# Mutating a two-helix minibinder against Listeria carbonic anhydrase

The binder covers a patch of Listeria carbonic anhydrase made of strands, helical segments and the loops beside them. This surface offers exposed backbone groups, nonpolar side chains and several positive charges. All structures and outcomes described here come from a structure prediction model, not from measurement, and real binding may differ.

Target sequence: MKKTIIATALVLGIGTLAGCGTQSSDNTAKKDTAPKQETTVKATPNNEKQVLDWSYSGKTGPSNWGDIKPAYAISKTGKAQSPVKIDTSKTKKDAKITNITYKYQPTSFKLIRKDQMIQATAQPAKGRPDSTINVAGKDYTLKTINIHTPAEHQIDNKKMDAELQLVHTSKDNKTIIISVLVKSGAENKAIGDLTSVVANSTNNKEQPLKTTISTLGLIPTNDKHFTYQGSLTTPATTEGVTWFVYETPITMSTKQLDQLKSKLADNNRPTQPLNERVIYSN

Starting binder: ESFAELIERLKERAQRIRRKAARDAARFGDGPEGQAKAKRAGEGLESIAENIETLREMLEKDQREQRQ

Co-folded model of the target and the binder:
């Protein structure tokens, strides 16, 4: 089936499919600098050897993504980039386009961390159906959960402690991402062992979670949410993504948030101009 | 949020789905649109039941471990 190809292409954008984390490496540095000059050390914020050709700081950081290679140019030139600030006083109500129906299954995940980018890929048990949502009569399959600390989206200038991004694709390669904001509070048992696996992750190595996640338990009970047209928030920051952003955060304990931050600190893209876009609410 | 609280949250979601399904049945009847809405509601309720079952198993395990 076509599901595997779609998930790979959409979750990490072109950067992961390029398989060329070393292409952004300063070790192209045989640019004939004087022989006595010290070579720049290339490291992630976690003091690990860099795998991706982009990062969240320095010369390959978010303001420079569009200059790394042509495939990333839309991060600079695009008019529908994500994340955004949502001003709830300027949203327009539309019950039809904001309607989401969930058919989520409890599921296992496999996690890979590449530098400060995290991806937990859904691994439904053999013979069990995929988790899906239906939006406007069309099914989208849950592929991955991406995690950012702090949150990337802001609602009324509130900066939340983390953001879970549930990435879905349709058979014709359209993408919907559900954003769930996270604040510090009570322990989150719905997340299973995800945060501890992040904390103990080896860079660029796939690691399974030990628990099944109740994926529907990740979705806030308060149904208030917003929808807008945007992009992936990591290179290649490809546009054509429909976002749904929940207003009410879920919680994680300070221990769980510290576990995420131990590997993912400041992996949030700055908010992008809304331009001519309209944000709708249910 | 405890496992017990998560279970109650999902039960509330199921009730909202049932209420919406009743309203949709009244508005759209048994034509193609009404049938599609009823199918989606049933799928949502099945999904909730499976998620609740998993959470109940986690709650029972957690309670056994706390009694040790």

The binder's first helix runs past target K189, A190, L216 and T221. Its second helix reaches from target K103 and P106 across S214 to K189. Each mutant is made from the best design so far and compared with it.

## F3E+L55Q

The predicted verdict on F3E+L55Q is greatly reduced binding. In the starting binder, F3 on the first helix rests against target K189, and L55 on the second against target S214. With both made polar, the model cannot place the binder reliably. Lost nonpolar contact is a plausible cause, but neither mutation can be singled out. Both are dropped.

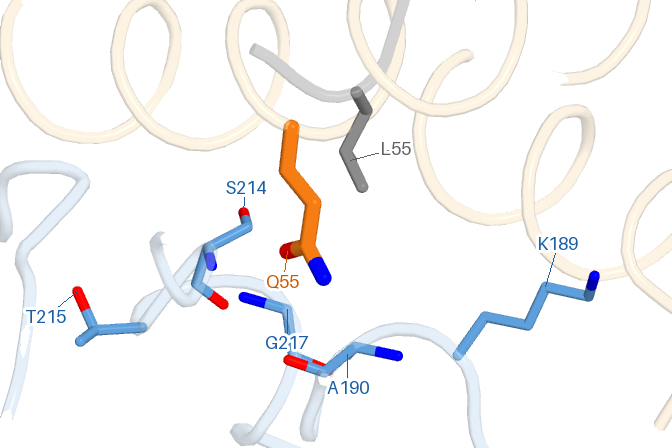
L55Q overlaid on the earlier pose, with the old side chain gray, the new one orange and target K189, A190 and S214 blue. These views use one predicted model apiece and draw its polar contacts as dashes; the description keeps to bonds found in a majority of the models.

## N51H

With N51H in place, predicted binding rises sharply. Midway along the second helix, N51 already hydrogen-bonds to target S214 and the backbone of Y104 and L216. Histidine keeps those backbone bonds, trades the S214 bond for bonds to T215, and extends its packing to Y104, Q105 and S214. Its polar ring appears to fill the site more fully. N51H is carried forward.

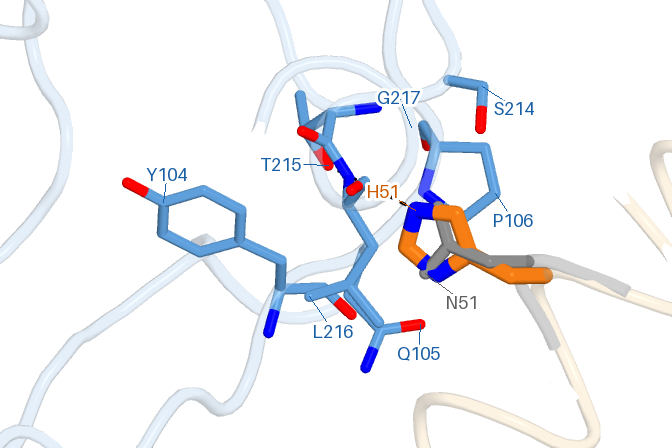
N51H among target Y104, Q105, P106, S214, T215 and L216.

## L6Q

If L6Q goes ahead, the best design so far is expected to remain the better binder. L6, on the first helix, lies against target A190 and G217. Glutamine meets S214 instead, and binder F3 loses touch with target K189. This spot probably suits a nonpolar side chain, and leucine stays.

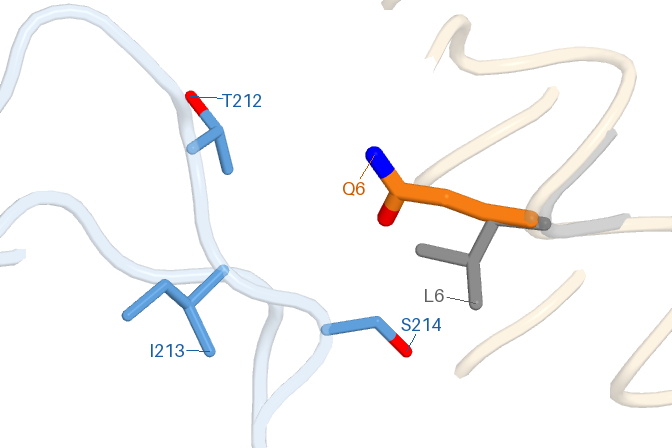
L6Q near target T212, I213 and S214, with the old binder overlaid on the new pose.

## D62W

The modelled verdict on D62W is much weaker binding. D62, late in the second helix, forms a salt bridge with target K189. The mutant has no dependable pose, so contacts cannot explain the result, though tryptophan's bulk may be hard to accommodate. D62 is kept.

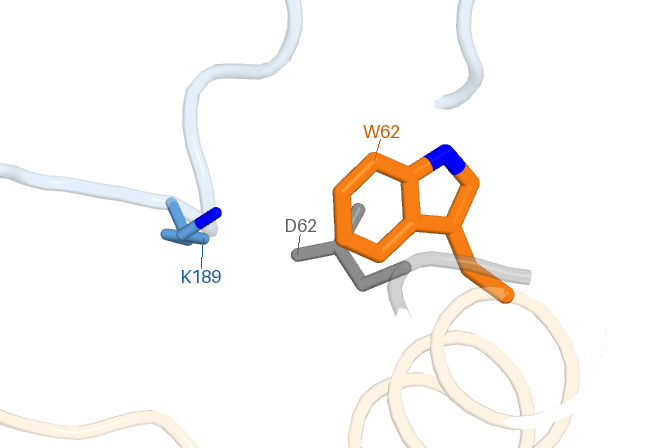
D62W overlaid on the earlier pose beside target K189.

## F3R

With F3R in place, computed binding falls steeply. The ring that lay along target K189 gives way to a positive side chain, and the binder's placement becomes uncertain. Arginine may both sacrifice packing and repel the lysine. F3 remains.

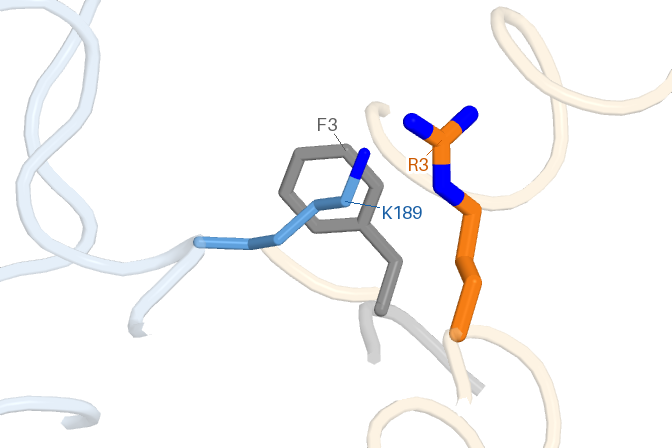
F3R overlaid on the earlier pose next to target K189.

## R9T

If R9T is made, the best design so far keeps its predicted lead. From the first helix, R9 hydrogen-bonds to target T221 and the backbone of G217 and I219. Threonine still touches T221 but makes none of these bonds, presumably because it is too short. Arginine stays.

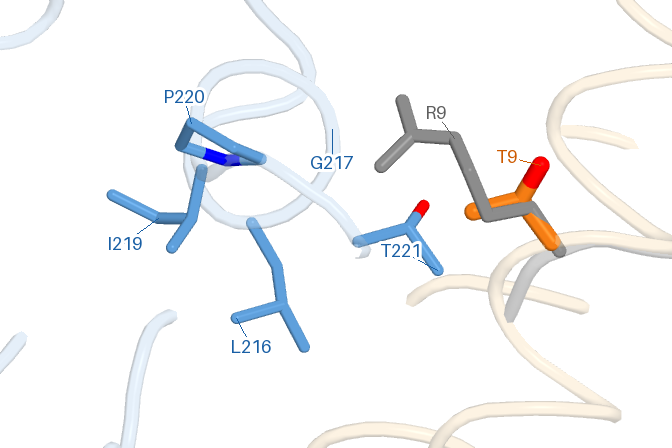
R9T facing target G217, I219 and T221.

## S47N

For S47N, the predicted verdict is reduced binding. At this second-helix position, serine and asparagine both contact target K103 and bond to the Y104 backbone. Elsewhere, binder M58 leaves target T212 while L55 regains target S214. These shifts do not clearly explain the loss. S47 is retained.

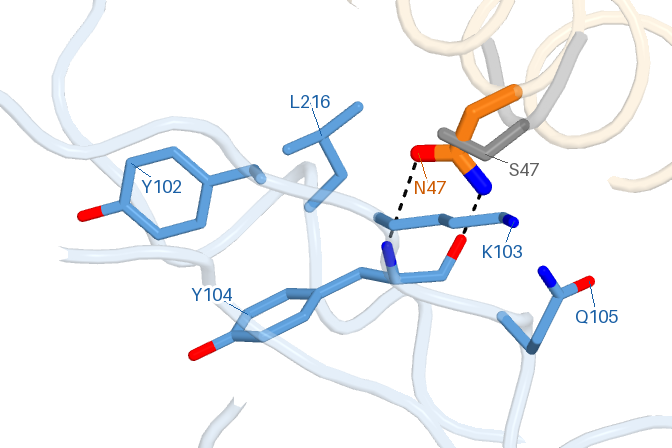
S47N beside target K103, Y104 and Q105.

## L55Y

With L55Y in place, modelled binding drops sharply. L55 now only grazes target S214, whereas tyrosine presses against it and bonds to its backbone. However, binder L6 loses its contact with target G217, and R9 and H51 lose bonds to target T221 and Y104, respectively. The large ring may gain its contacts by unsettling the wider interface. Leucine is kept.

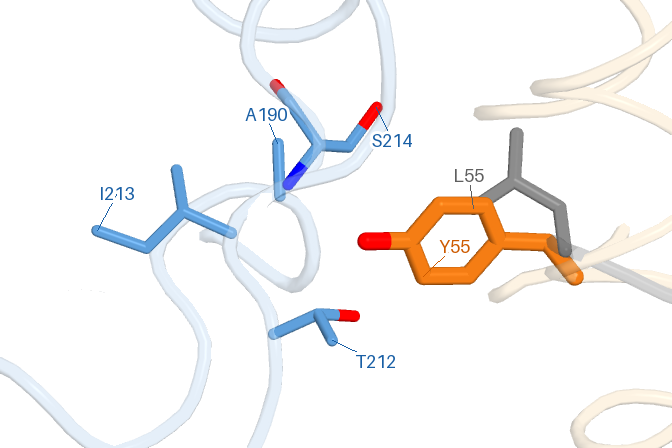
L55Y near target A190, T212, I213 and S214.

## T54F

If T54F goes ahead, the best design so far is predicted to be outperformed. T54, on the second helix, touches only target P106, while phenylalanine spans P106, T212 and S214. That broader coverage seems to outweigh losing the H51 bond to target Y104 and the M58 contact with target T212. T54F joins N51H.

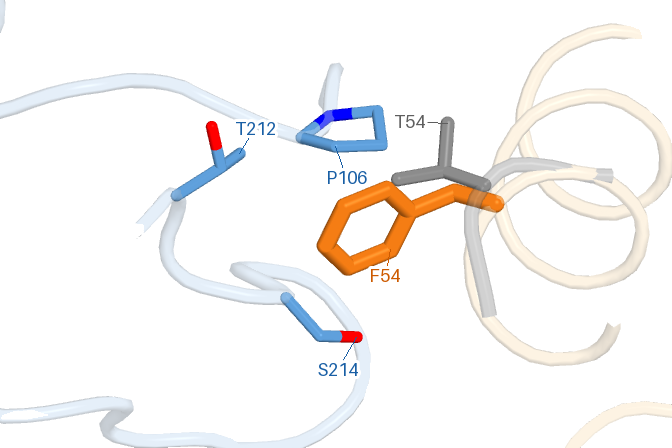
T54F with target P106, T212 and S214.

## R16L+E50I

The computed verdict on R16L+E50I is improved binding. On the first helix, R16 bonds to the backbone of target T221, which leucine hardly reaches. On the second, E50 bonds to target Q105 and forms a salt bridge with R128, whereas isoleucine settles against P106. Nonpolar cover for the proline may help, but neither mutation is tested alone. Both are carried forward.

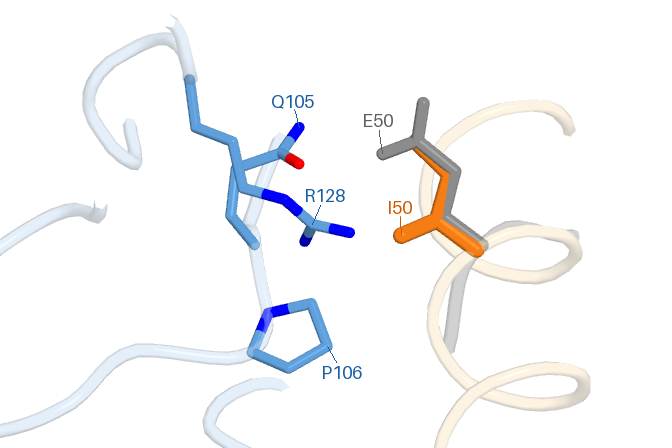
E50I with target Q105, P106 and R128.

## L10R+I50K

With L10R+I50K in place, predicted binding falls a long way. Binder L10, on the first helix, sits against target L216, and I50 against target P106. Neither replacement holds a stable contact, and the binder adopts another pose. Charges probably suit these nonpolar partners poorly, though their separate effects are unknown. Neither is kept.

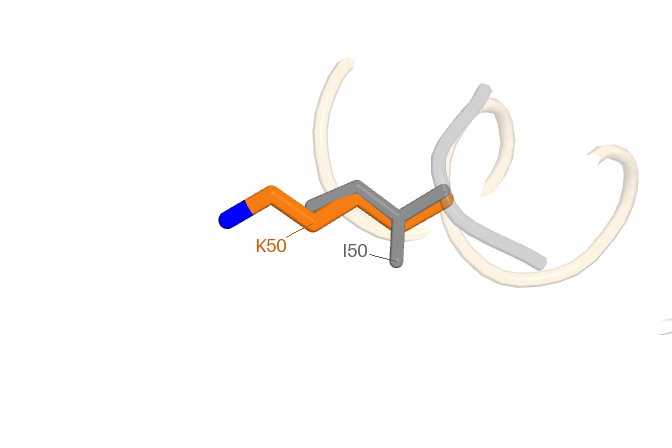
I50K with the old binder overlaid on the new pose and no target residue near enough to draw.

## E43K

Should E43K go ahead, the best design so far is expected to bind better than the mutant. E43, on the second helix, lies along target K103 and forms a salt bridge with it. Lysine preserves the packing but puts like charges together, a likely reason for the loss. Glutamate stays.

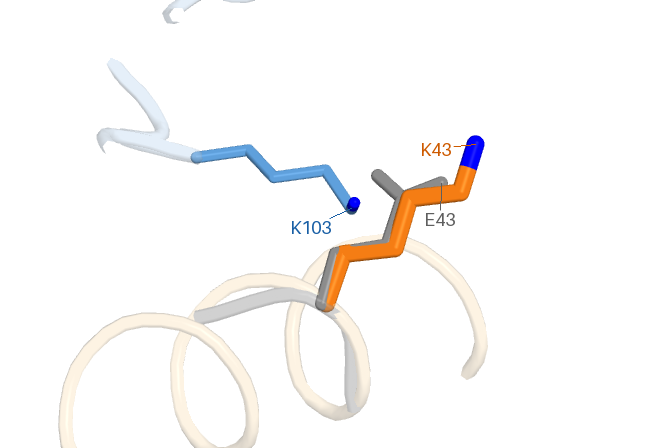
E43K next to target K103.

## D62Q

The predicted verdict on D62Q is essentially unchanged binding. Glutamine gives up the salt bridge and only brushes target K189. The bridge therefore seems dispensable, which suggests that D62W suffers from the added tryptophan more than from the missing charge. D62 remains.

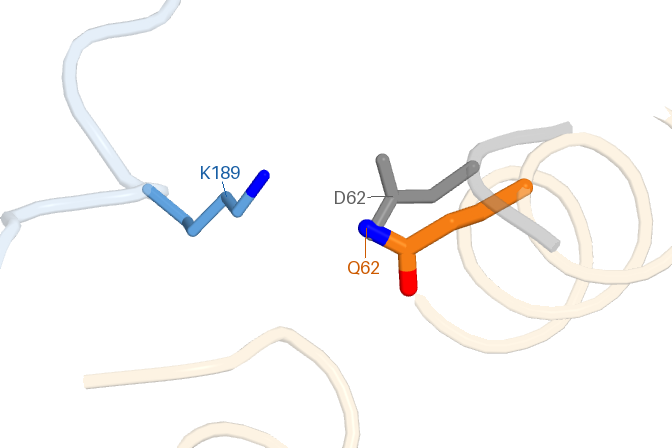
D62Q beside target K189.

## F54Y

With F54Y in place, modelled binding stays about level. Tyrosine still covers target P106 and T212, though no longer S214. Binder H51 gains a bond to the target T215 backbone, and E43 loses its salt bridge. Either aromatic ring appears adequate, and F54 is retained.

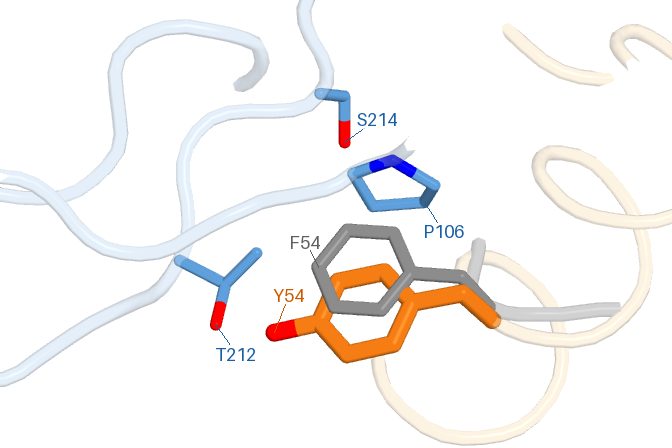
F54Y with target P106, T212 and S214.

## S47E

If S47E is made, the best design so far is predicted to be the far better binder. Glutamate keeps serine's contacts with target K103 and Y104, adds packing against Y104 and Q105, and bonds to Q105. The contacts alone do not explain the drop. Since asparagine also fares worse, room may be limited, and partly burying a charge could add to the cost. Serine stays.

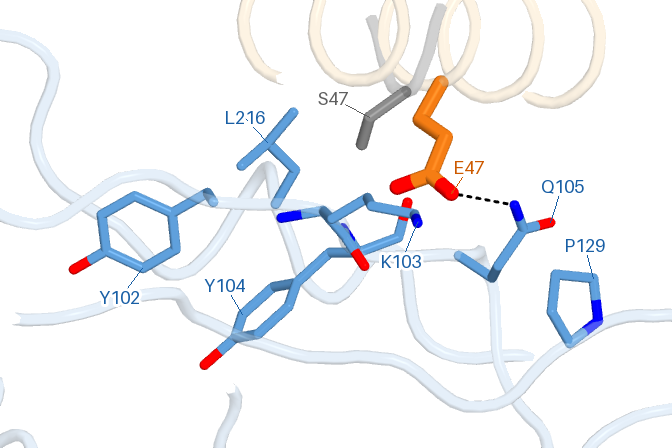
S47E among target K103, Y104, Q105 and P129.

## E1Q+H51Q

For E1Q+H51Q, the computed verdict is reduced binding. At the binder's N-terminus, Q1 keeps the backbone bonds that E1 makes to target E187 and K189. Q51 still forms hydrogen bonds but lacks histidine's packing against target Y104, Q105 and S214, and binder R9 loses its bonds to the target. The missing ring is a plausible cause, though the paired mutations leave this unproven. Both are dropped.

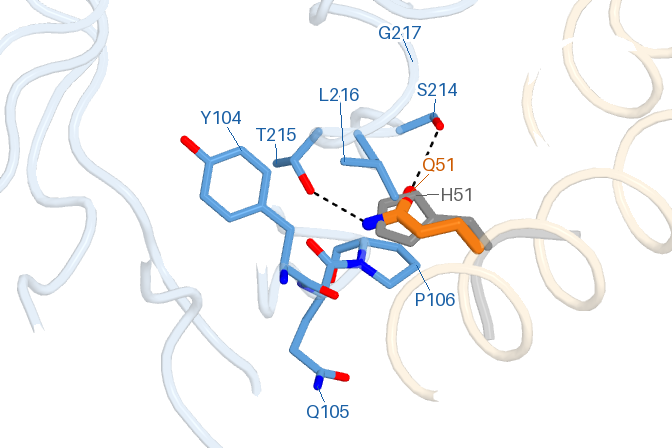
H51Q among target Y104, P106, S214, T215 and L216.

## The final design

The best design overall carries R16L+E50I+N51H+T54F and is predicted to bind far better than the start, with a confidently modelled interface.

Final binder: ESFAELIERLKERAQLIRRKAARDAARFGDGPEGQAKAKRAGEGLESIAIHIEFLREMLEKDQREQRQ

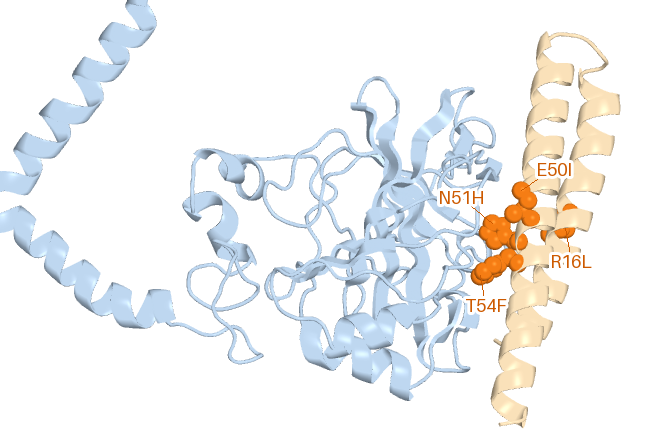
The final complex, with the target pale blue, the binder pale orange and the side chains of R16L, E50I, N51H and T54F as orange spheres.

## What this target wants from a binder

The predictions favor an interface centered on target P106 and L216. Histidine at binder position 51 combines packing with hydrogen bonds there, supported by phenylalanine or tyrosine at 54. Isoleucine at 50 and leucine at 16 are favored as a pair. Around this center, the model prefers nonpolar side chains at 3, 6 and probably 10, arginine at 9 to reach the target backbone, a small serine at 47, and glutamate at 43 opposite target K103. Position 62 accepts aspartate or glutamine.

The predictions disfavor positive charge at 3 or 43, charges at 10 and 50 together, larger residues at 47, and bulky aromatics at 55 or 62. Extra contacts alone are a poor guide, since S47E and L55Y both add them locally and are predicted to bind much more weakly.